# Fitting an antibody to the N-terminal face of HypA

A histidine sits just behind the opening methionine of HypA, a hydrogenase maturation factor, here from a Clostridiales bacterium. In this design run, an antibody Fv faced that histidine and the helix it begins. All structures and binding outcomes were computational estimates, and none has been measured.

Target sequence: MHEASLANRFVQATLEEAAACGAGRVRAAGARIGELHGVIDRHLAGFYEAMTRGTIAEGARLVIERVAATSVCPECGSLVRGRPHFRRCPECGRAGLETVTGLEMELAWIEVE

Starting antibody: VH: QVQLQQSGPGLVKPSGTLSLTCAVSGASSTRGDMISWVRQSPGRGLEWIGGIVYTGFSYYSPSLKSRVTMSVDQPKNQFSLHLTSVTAADTAVYYCARDELGLDYWGQGTLVTVSS VL: DIQLTQSPSSLSVSVGDRVTITCRASQAIGYALAWYQQKPGKAPKLLLYAASILQSGVPSRFSGSGSGTDFTLTISSLQPEDFATYYCQHLDMFAFFGGGTKVEIK

In silico complex, binder last:
């Protein structure tokens, strides 16, 4: 995942949410990001800081909640933690694990003044 | 669906400036879109040049940073690449591509030849 | 700087073969790796992102695995349309590509 592209999406979401609630300044924003996106936190936060300069979100902190990857076997219902690179369910041997968590990419909250 | 249409001259003189434009259309509003520029030559394979977002924030490959600039015409949703002081080594096919979960939509490519 | 080394640089294979291509990063990159297919005269086509997740419309015979520094692209049973060059790409601060792996008919 390209951190600059992701940061831009969170900046746009931050500014849209702030405008919707009539805020004059944003102090922080919370992002839920699934681990399957392969994001390095400091790079994402660095782009977020750079892209908010000159906006009402200048200086806002980006708080990142990492969401662990989980999958489910559609045959037996077993929940498998980790990346879905497993070809088969470790319990029943069936192929086709379905991702349940780990692809989140959402603005969870903003903190305004 | 998203479409990227490239335009710009295919011939540039040495020491001149290469200039290309990428017009993005289709799909609903995507102000979160980032456009990357990539070039490909027979001896170097694929080389990422840089990227730019709709708001104008840009960042460039370290090897090209001193010669490259990018810009956006927001009303037209058009993204431009400028590479200065070109030499024969800059002869390549140039692509723009949307950068989301990877480079998922690509322009048609523009062969740019640097020649006297 | 993170360097990507693809191996092999080329393969001669037959339809139906299982094909495995590797990409090695000079530093750990988590899952931040994409794979592309390119046919002559065409733009690259995204196959996989986040090391193992198939892009929409990509046949299930393509799969990816790995994390950290060692990644693989596998074609379980090569089809005639799969003869192409394959590239890995690291998507971090800068989007660097591997040198490519050409898959050609034996």
């Amino acid at each position: 995942m390209h951190e600059a592209s992701l940061a831009n999406r969170f900046v746009q979401a931050t500014l849209e949410e702030a405008a919707a609630c009539g805020a004059g300044r944003v102090r922080a924003a919370g992002a839920r990001i699934g681990e399957l996106h392969g994001v390095i936190d400091r790079h994402l936060a660095g782009f977020y800081e750079a892209m908010t300069r000159g906006t009402i979100a200048e200086g806002a902190r980006l708080v990142i909640e990492r969401v662990a990857a989980t999958s489910v076997c559609p045959e037996c219902g077993s929940l498998v933690r980790g990346r879905p690179h497993f070809r088969r369910c470790p319990e029943c041997g069936r192929a086709g694990l379905e991702t349940v968590t780990g692809l989140e990419m959402e603005l969870a909250w903003i903190e305004v003044e | 669906q998203v479409q990227l249409q490239q335009s710009g001259p295919g011939l540039v003189k040495p020491s001149g400036t290469l200039s290309l434009t990428c017009a993005v259309s289709g799909a609903s509003s995507t102000r979160g879109d980032m456009i990357s520029w990539v070039r490909q030559s027979p001896g170097r394979g694929l080389e990422w040049i840089g990227g730019i977002v709709y708001t104008g924030f840009s960042y460039y490959s370290p090897s090209l940073k001193s010669r490259v600039t990018m810009s956006v015409d927001q009303p037209k949703n058009q993204f431009s690449l400028h590479l200065t002081s070109v030499t024969a080594a800059d002869t390549a096919v140039y692509y723009c591509a949307r950068d989301e979960l990877g480079l998922d939509y690509w322009g048609q490519g523009t062969l740019v030849t640097v020649s006297s | 700087d993170i360097q990507l080394t693809q191996s092999p640089s080329s393969l001669s294979v037959s339809v139906g073969d299982r094909v495995t291509i590797t990409c090695r990063a000079s530093q750990a990159i988590g899952y931040a790796l994409a794979w592309y297919q390119q046919k002559p005269g065409k733009a690259p086509k995204l196959l996989l992102y986040a090391a193992s997740i198939l892009q929409s419309g990509v046949p299930s015979r393509f799969s990816g695995s790995g994390s950290g520094t060692d990644f693989t692209l596998t074609i379980s049973s090569l089809q005639p349309e799969d003869f192409a060059t394959y590239y890995c790409q690291h998507l971090d601060m800068f989007a660097f590509f591997g040198g490519g792996t050409k898959v050609e008919i034996k």

Residues are numbered sequentially along each chain, with no antibody numbering scheme. At the start, the heavy chain lay along the target's first helix, at His2, Ala4, Ser5, Asn8 and Arg9, and reached a hydrophobic patch around Phe47. The light chain met target residues including Met1, Leu36, Arg83 and Leu103. Each mutant was built on the running best and compared with it, and only improvements were carried forward.

## 1. Heavy-chain Tyr59 to Ala

Changing heavy-chain Tyr59 to Ala seemed to diminish predicted affinity sharply. This CDR-H2 tyrosine had rested against the target's His2 and Phe47. With alanine, the antibody could not be placed reliably, which suggests that a methyl group was too small to replace the ring between those aromatic neighbours.

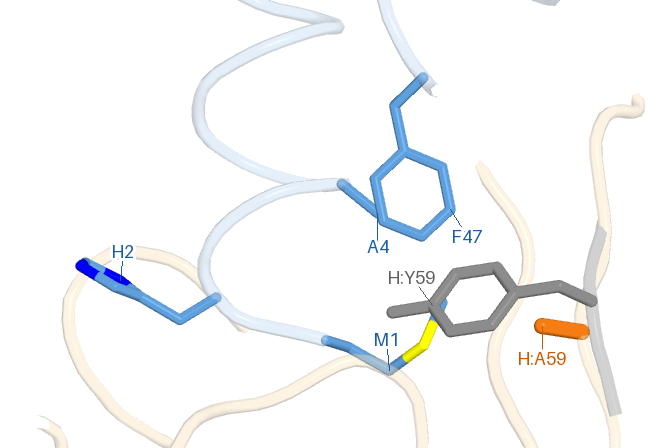
Heavy-chain Tyr59 to Ala, with the old side chain in gray, the new one in orange, and target Met1, His2, Ala4 and Phe47 in blue. In every panel, a dashed line is a polar contact in that particular model; the description keeps to bonds found in a majority of the models.

## 2. Heavy-chain Val53 to Ala and light-chain Tyr31 to Phe

The mutant combining heavy-chain Val53 to Ala with light-chain Tyr31 to Phe was expected to lose affinity. Position 53 still touched target Asn8, while the phenylalanine kept target Arg83 and added Gly38. Light-chain serines also reached target His85 and Phe86. These extra contacts did not explain the loss, and neither change could be blamed alone.

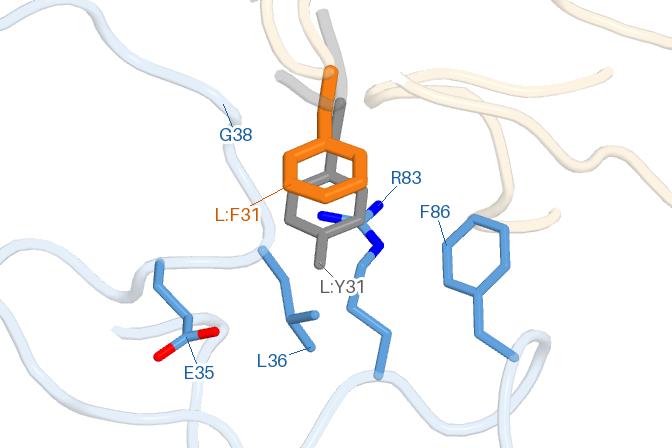
Light-chain Tyr31 to Phe, with target Leu36, Gly38, Arg83 and Phe86.

## 3. Heavy-chain Met34 to Phe

Heavy-chain Met34 to Phe was probably a neutral change for modelled binding. The new CDR-H1 ring kept methionine's contacts with target Ala4 and Ser5 and added His2. Either hydrophobic side chain apparently fitted, and methionine stayed.

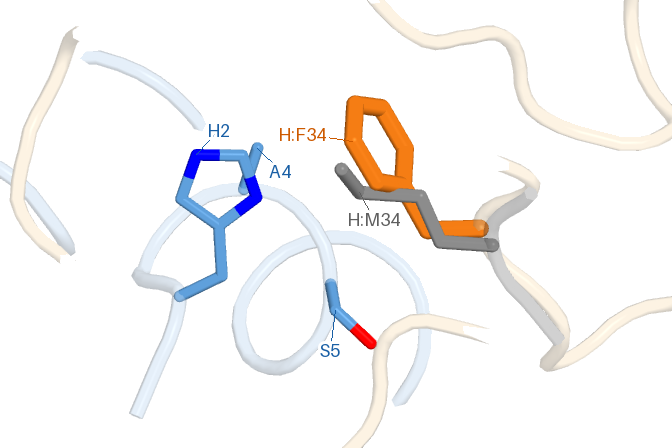
Heavy-chain Met34 to Phe, with target His2, Ala4 and Ser5.

## 4. Heavy-chain Asp99 to Gly

Heavy-chain Asp99 to Gly was one to drop, with far weaker predicted binding. The CDR-H3 aspartate had leaned on target His2 and made a backbone hydrogen bond to Ser5. The mutant had no convincing bound arrangement, perhaps because glycine left the loop too flexible.

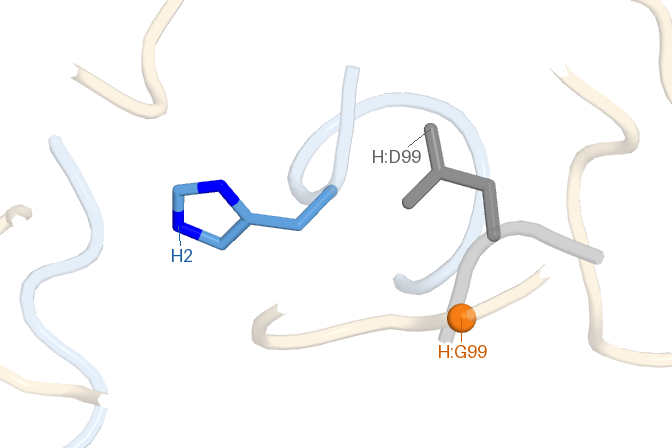
Heavy-chain Asp99 to Gly, beside target His2.

## 5. Light-chain Asp92 to Glu

Light-chain Asp92 to Glu appeared to leave computed affinity intact. In CDR-L3, aspartate had hydrogen-bonded to target His43 while sitting near the like charge of Glu3. Glutamate traded both for contact with target Ile40, so the lost bond and the relieved repulsion may have balanced out. Aspartate was retained.

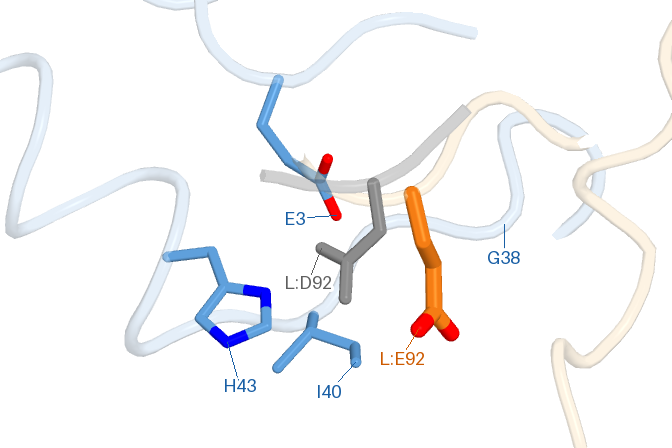
Light-chain Asp92 to Glu, with target Glu3, Gly38, Ile40 and His43.

## 6. Heavy-chain Arg31 to Trp

The heavy-chain Arg31 to Trp mutant was predicted to lose affinity. This CDR-H1 arginine had only grazed target Asn8 and Gln12, yet tryptophan left the antibody's placement uncertain. A broad, rigid ring may have been harder to accommodate beside the helix than a flexible side chain.

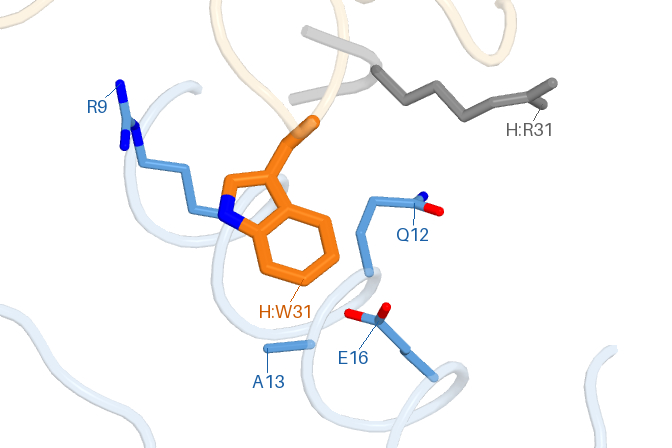
Heavy-chain Arg31 to Trp, with target Arg9, Gln12, Ala13 and Glu16.

## 7. Heavy-chain Asp99 to Arg and light-chain Ala50 to Tyr

Heavy-chain Asp99 to Arg together with light-chain Ala50 to Tyr probably made a better binder, according to the predictions. In CDR-L2, alanine had touched only target Leu36. Tyrosine lay against Leu36, His37 and Leu103 and hydrogen-bonded to His2 and His37, a plausible match between a ring with a polar tip and a surface of leucines and histidines.

The arginine merely brushed target His2 and Ser5. Elsewhere, light-chain Tyr31 gained a hydrogen bond to the backbone of target Leu36, and light-chain Asp92 no longer sat close to target Glu3. Neither change could take sole credit, and both entered the running best.

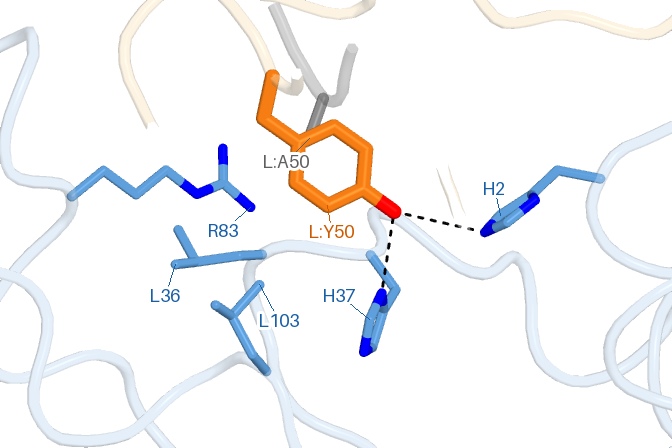
Light-chain Ala50 to Tyr, with target His2, Leu36, His37, Arg83 and Leu103.

## 8. Light-chain Met93 to Trp

Light-chain Met93 to Trp was discarded, as its modelled binding was much weaker. In the running best, this CDR-L3 methionine had nestled against target Met1. Tryptophan met Ala4 and Phe47 instead, and its bulk may have disturbed the fit around the target's N terminus.

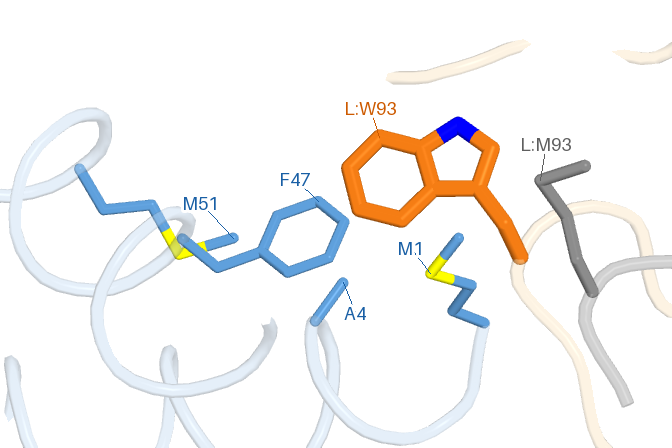
Light-chain Met93 to Trp, with target Met1, Ala4, Phe47 and Met51.

## 9. Light-chain Asp92 to Phe

Light-chain Asp92 to Phe seemed to lower predicted affinity. Both side chains made only glancing contact with target Met1, so the contacts offered no clear explanation.

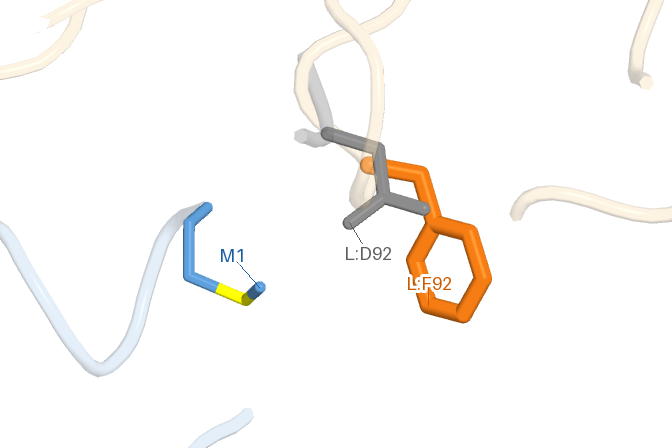
Light-chain Asp92 to Phe, beside target Met1.

## 10. Heavy-chain Gly32 to Leu

The heavy-chain Gly32 to Leu mutant was expected to lose a great deal of affinity. Glycine's backbone had hydrogen-bonded to target Asn8, and with leucine no dependable complex emerged. Having no side chain here probably let CDR-H1 approach the helix closely.

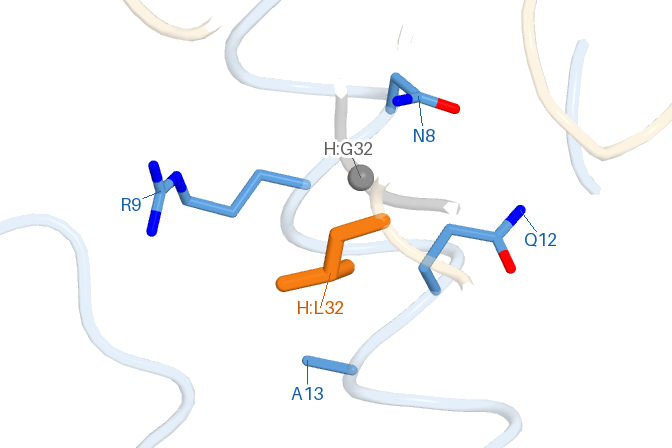
Heavy-chain Gly32 to Leu, with target Asn8, Arg9, Gln12 and Ala13.

## 11. Heavy-chain Asp33 to Tyr

Heavy-chain Asp33 to Tyr was a likely improvement in computed binding. Aspartate had hardly reached target Asn8, whereas tyrosine settled against Arg9. Aromatic rings pair well with arginine's flat, positively charged end, which may account for the gain. The change joined the running best.

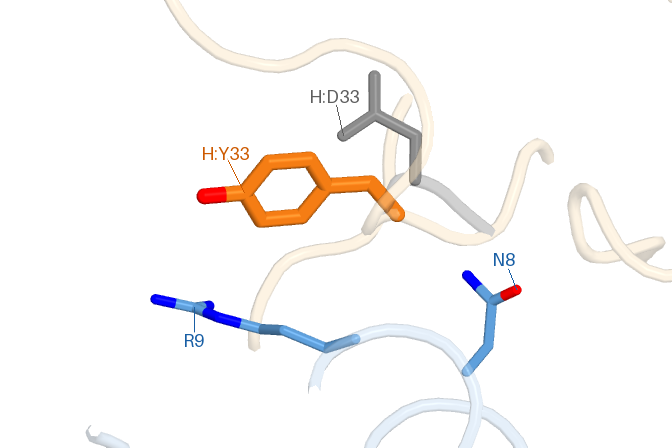
Heavy-chain Asp33 to Tyr, with target Asn8 and Arg9.

## 12. Heavy-chain Tyr54 to Glu

Heavy-chain Tyr54 to Glu was set aside, with weaker predicted binding. The CDR-H2 glutamate kept tyrosine's contact with target Gln12 and added a hydrogen bond to Asn8. However, heavy-chain Arg31 lost its backbone bond to Asn8, and heavy-chain Tyr33 and Thr55 came away from target Arg9 and Met51. New backbone bonds elsewhere apparently did not compensate.

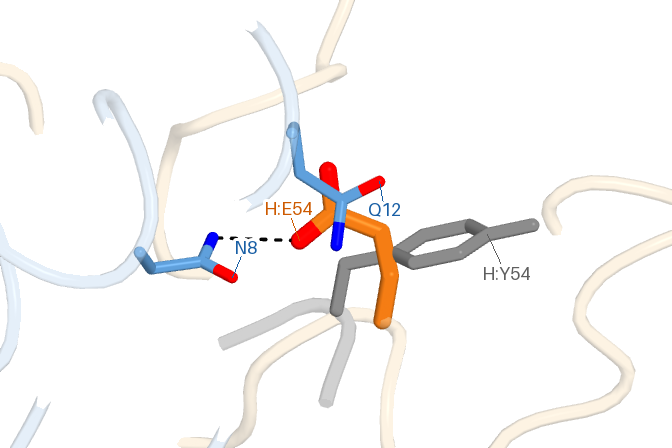
Heavy-chain Tyr54 to Glu, with target Asn8 and Gln12.

## 13. Heavy-chain Gly32 to Leu, next to Tyr33

Heavy-chain Gly32 to Leu appeared to reduce modelled affinity in this setting too. Glycine had only skimmed the helix in the running best. Leucine pressed on target Arg9, which lost both its contact with heavy-chain Tyr33 and its salt bridge with heavy-chain Glu100. The added side chain seems to have displaced better partners.

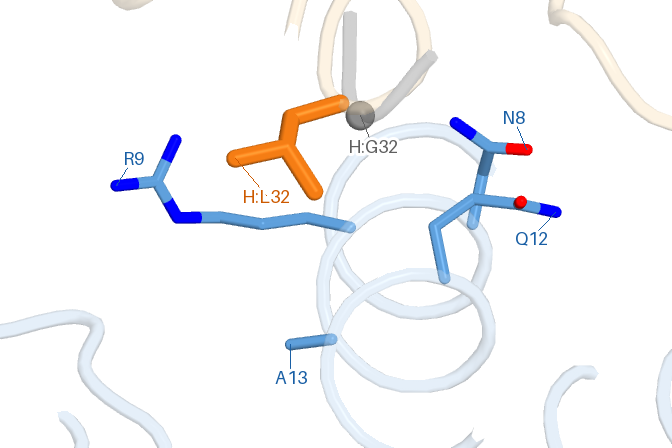
Heavy-chain Gly32 to Leu, near target Asn8, Arg9, Gln12 and Ala13.

## 14. Heavy-chain Arg99 to Asn

The heavy-chain Arg99 to Asn mutant was predicted to give up affinity. Where arginine had made little contact, asparagine touched target Met1 and formed a backbone hydrogen bond to Ser5. Meanwhile, heavy-chain Tyr33, Thr55 and Tyr59 lost their respective contacts with target Arg9, Met51 and Met1. Taken with the glycine mutant, this suggested that position 99 mattered through its influence on the surrounding loops.

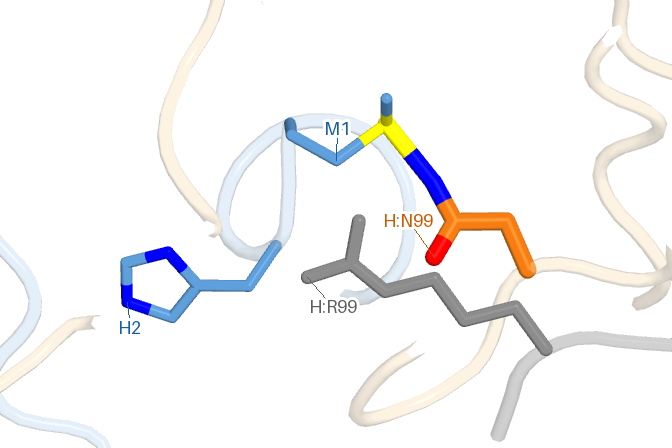
Heavy-chain Arg99 to Asn, with target Met1 and His2.

## 15. Heavy-chain Glu100 to Asp

Heavy-chain Glu100 to Asp probably gave a better binder, as modelled. Both acids formed a salt bridge from CDR-H3 to target Arg9. Heavy-chain Leu101 lost contact with target Met105, and light-chain Tyr50 lost its bond to target His2, so the contacts alone did not explain the gain. The shorter acid may have held the bridge in a better geometry. It became part of the running best.

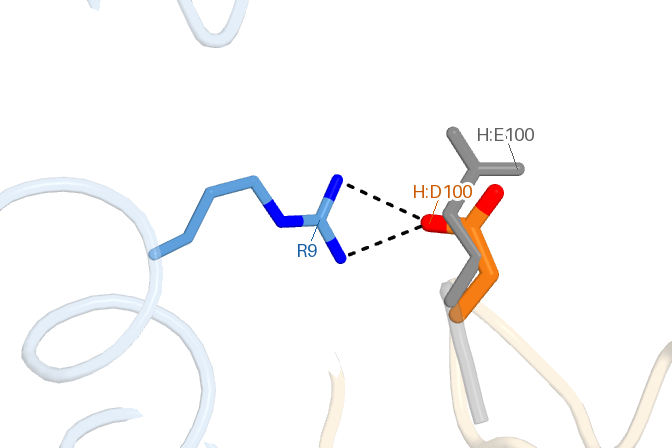
Heavy-chain Glu100 to Asp, beside target Arg9.

## 16. Heavy-chain Tyr54 to Glu, with Asp100 in place

Heavy-chain Tyr54 to Glu was rejected, this time with far weaker computed binding. Glutamate again touched target Gln12 and bonded to Asn8. Heavy-chain Arg31 and Gly32 both lost their backbone bonds to Asn8 as CDR-H1 formed others. In both settings, then, replacing this ring seemed to shift the neighbouring loop's grip on the helix.

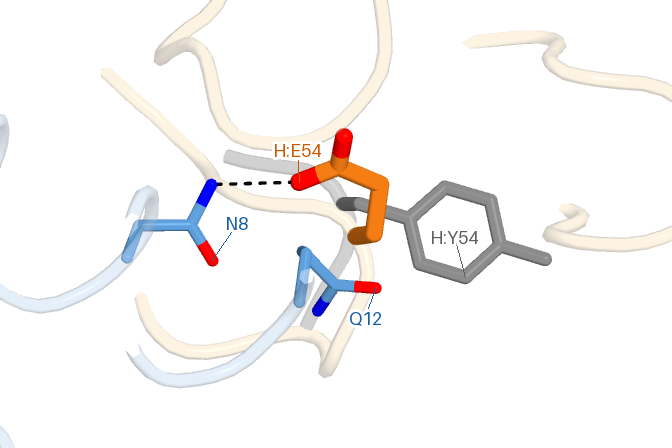
Heavy-chain Tyr54 to Glu, near target Asn8 and Gln12.

## 17. Light-chain Asp92 to Phe, on the updated running best

Light-chain Asp92 to Phe seemed to cut predicted affinity severely. Aspartate had lightly touched target Met1 and His2. Phenylalanine sat against His2, while light-chain Tyr50 lost a backbone hydrogen bond to target His85. Since glutamate had been tolerated earlier, this position may prefer an acidic or polar side chain to a hydrophobic ring.

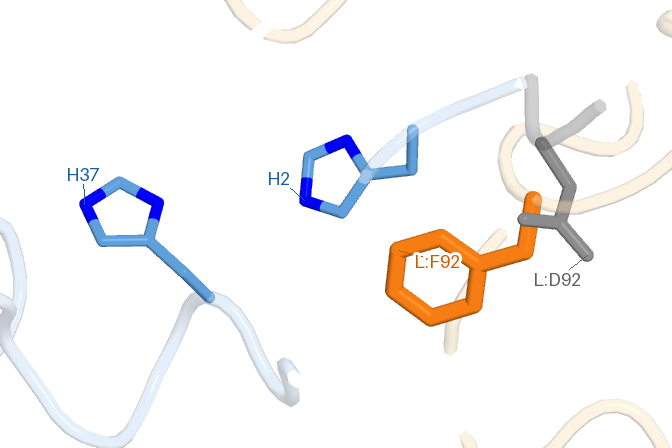
Light-chain Asp92 to Phe, with target His2 and His37.

## 18. Heavy-chain Gly32 to Leu, with Asp100 in place

The heavy-chain Gly32 to Leu mutant was expected to suffer a large loss of affinity. Leucine kept glycine's backbone bond to target Asn8 and added contacts with Arg9 and Gln12, so no missing contact explained the result. Crowding or backbone strain would fit all three attempts.

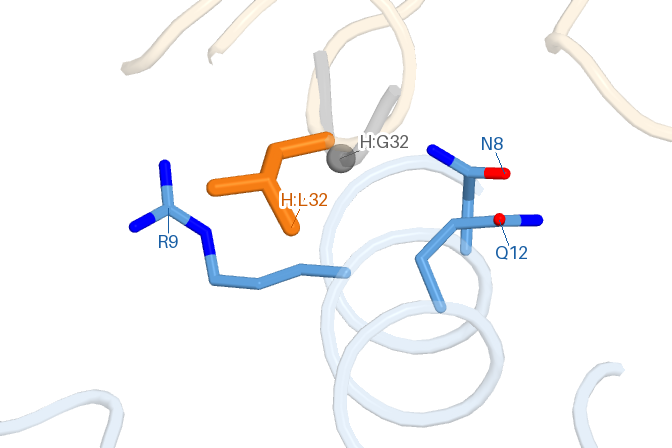
Heavy-chain Gly32 to Leu, with target Asn8, Arg9 and Gln12.

## The final design

The overall best carried heavy-chain Asp33 to Tyr, Asp99 to Arg and Glu100 to Asp, plus light-chain Ala50 to Tyr. It was predicted to bind far better than the start, and its interface was modelled with confidence.

Final antibody: VH: QVQLQQSGPGLVKPSGTLSLTCAVSGASSTRGYMISWVRQSPGRGLEWIGGIVYTGFSYYSPSLKSRVTMSVDQPKNQFSLHLTSVTAADTAVYYCARRDLGLDYWGQGTLVTVSS VL: DIQLTQSPSSLSVSVGDRVTITCRASQAIGYALAWYQQKPGKAPKLLLYYASILQSGVPSRFSGSGSGTDFTLTISSLQPEDFATYYCQHLDMFAFFGGGTKVEIK

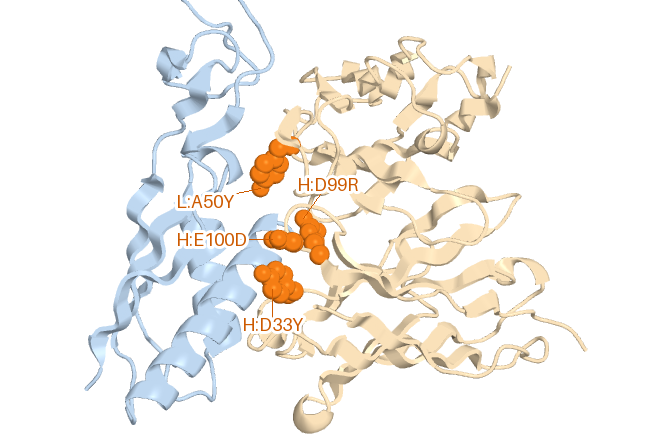
The whole final complex, with the target in pale blue, the antibody in pale orange and the side chains that differ from the start as orange spheres.

## What HypA wants from a binder

Along the target's first helix, the predictions favored two heavy-chain partners for Arg9: a tyrosine at 33 and a short acid at 100. Target Asn8 was held by the backbone of heavy-chain Arg31 and Gly32, while heavy-chain Tyr54 covered Gln12. At heavy-chain 99, arginine was preferred to asparagine despite making little direct contact.

Around target Met1, Phe47 and Met51, the favored design kept the rings of heavy-chain Phe57 and Tyr59 and a flexible methionine at light-chain 93. Light-chain Tyr31 and Tyr50 supplied both packing and hydrogen bonds to the target's Leu36, His37 and Leu103 patch, although neither position was tested alone.

The predictions argued against extra bulk at heavy-chain 31 and 32 or light-chain 92 and 93, against glutamate at heavy-chain 54, and against stripping back the side chains at heavy-chain 59 and 99. Several mutants gained contacts and still fared worse, so a new contact is best judged alongside what happens to its neighbours.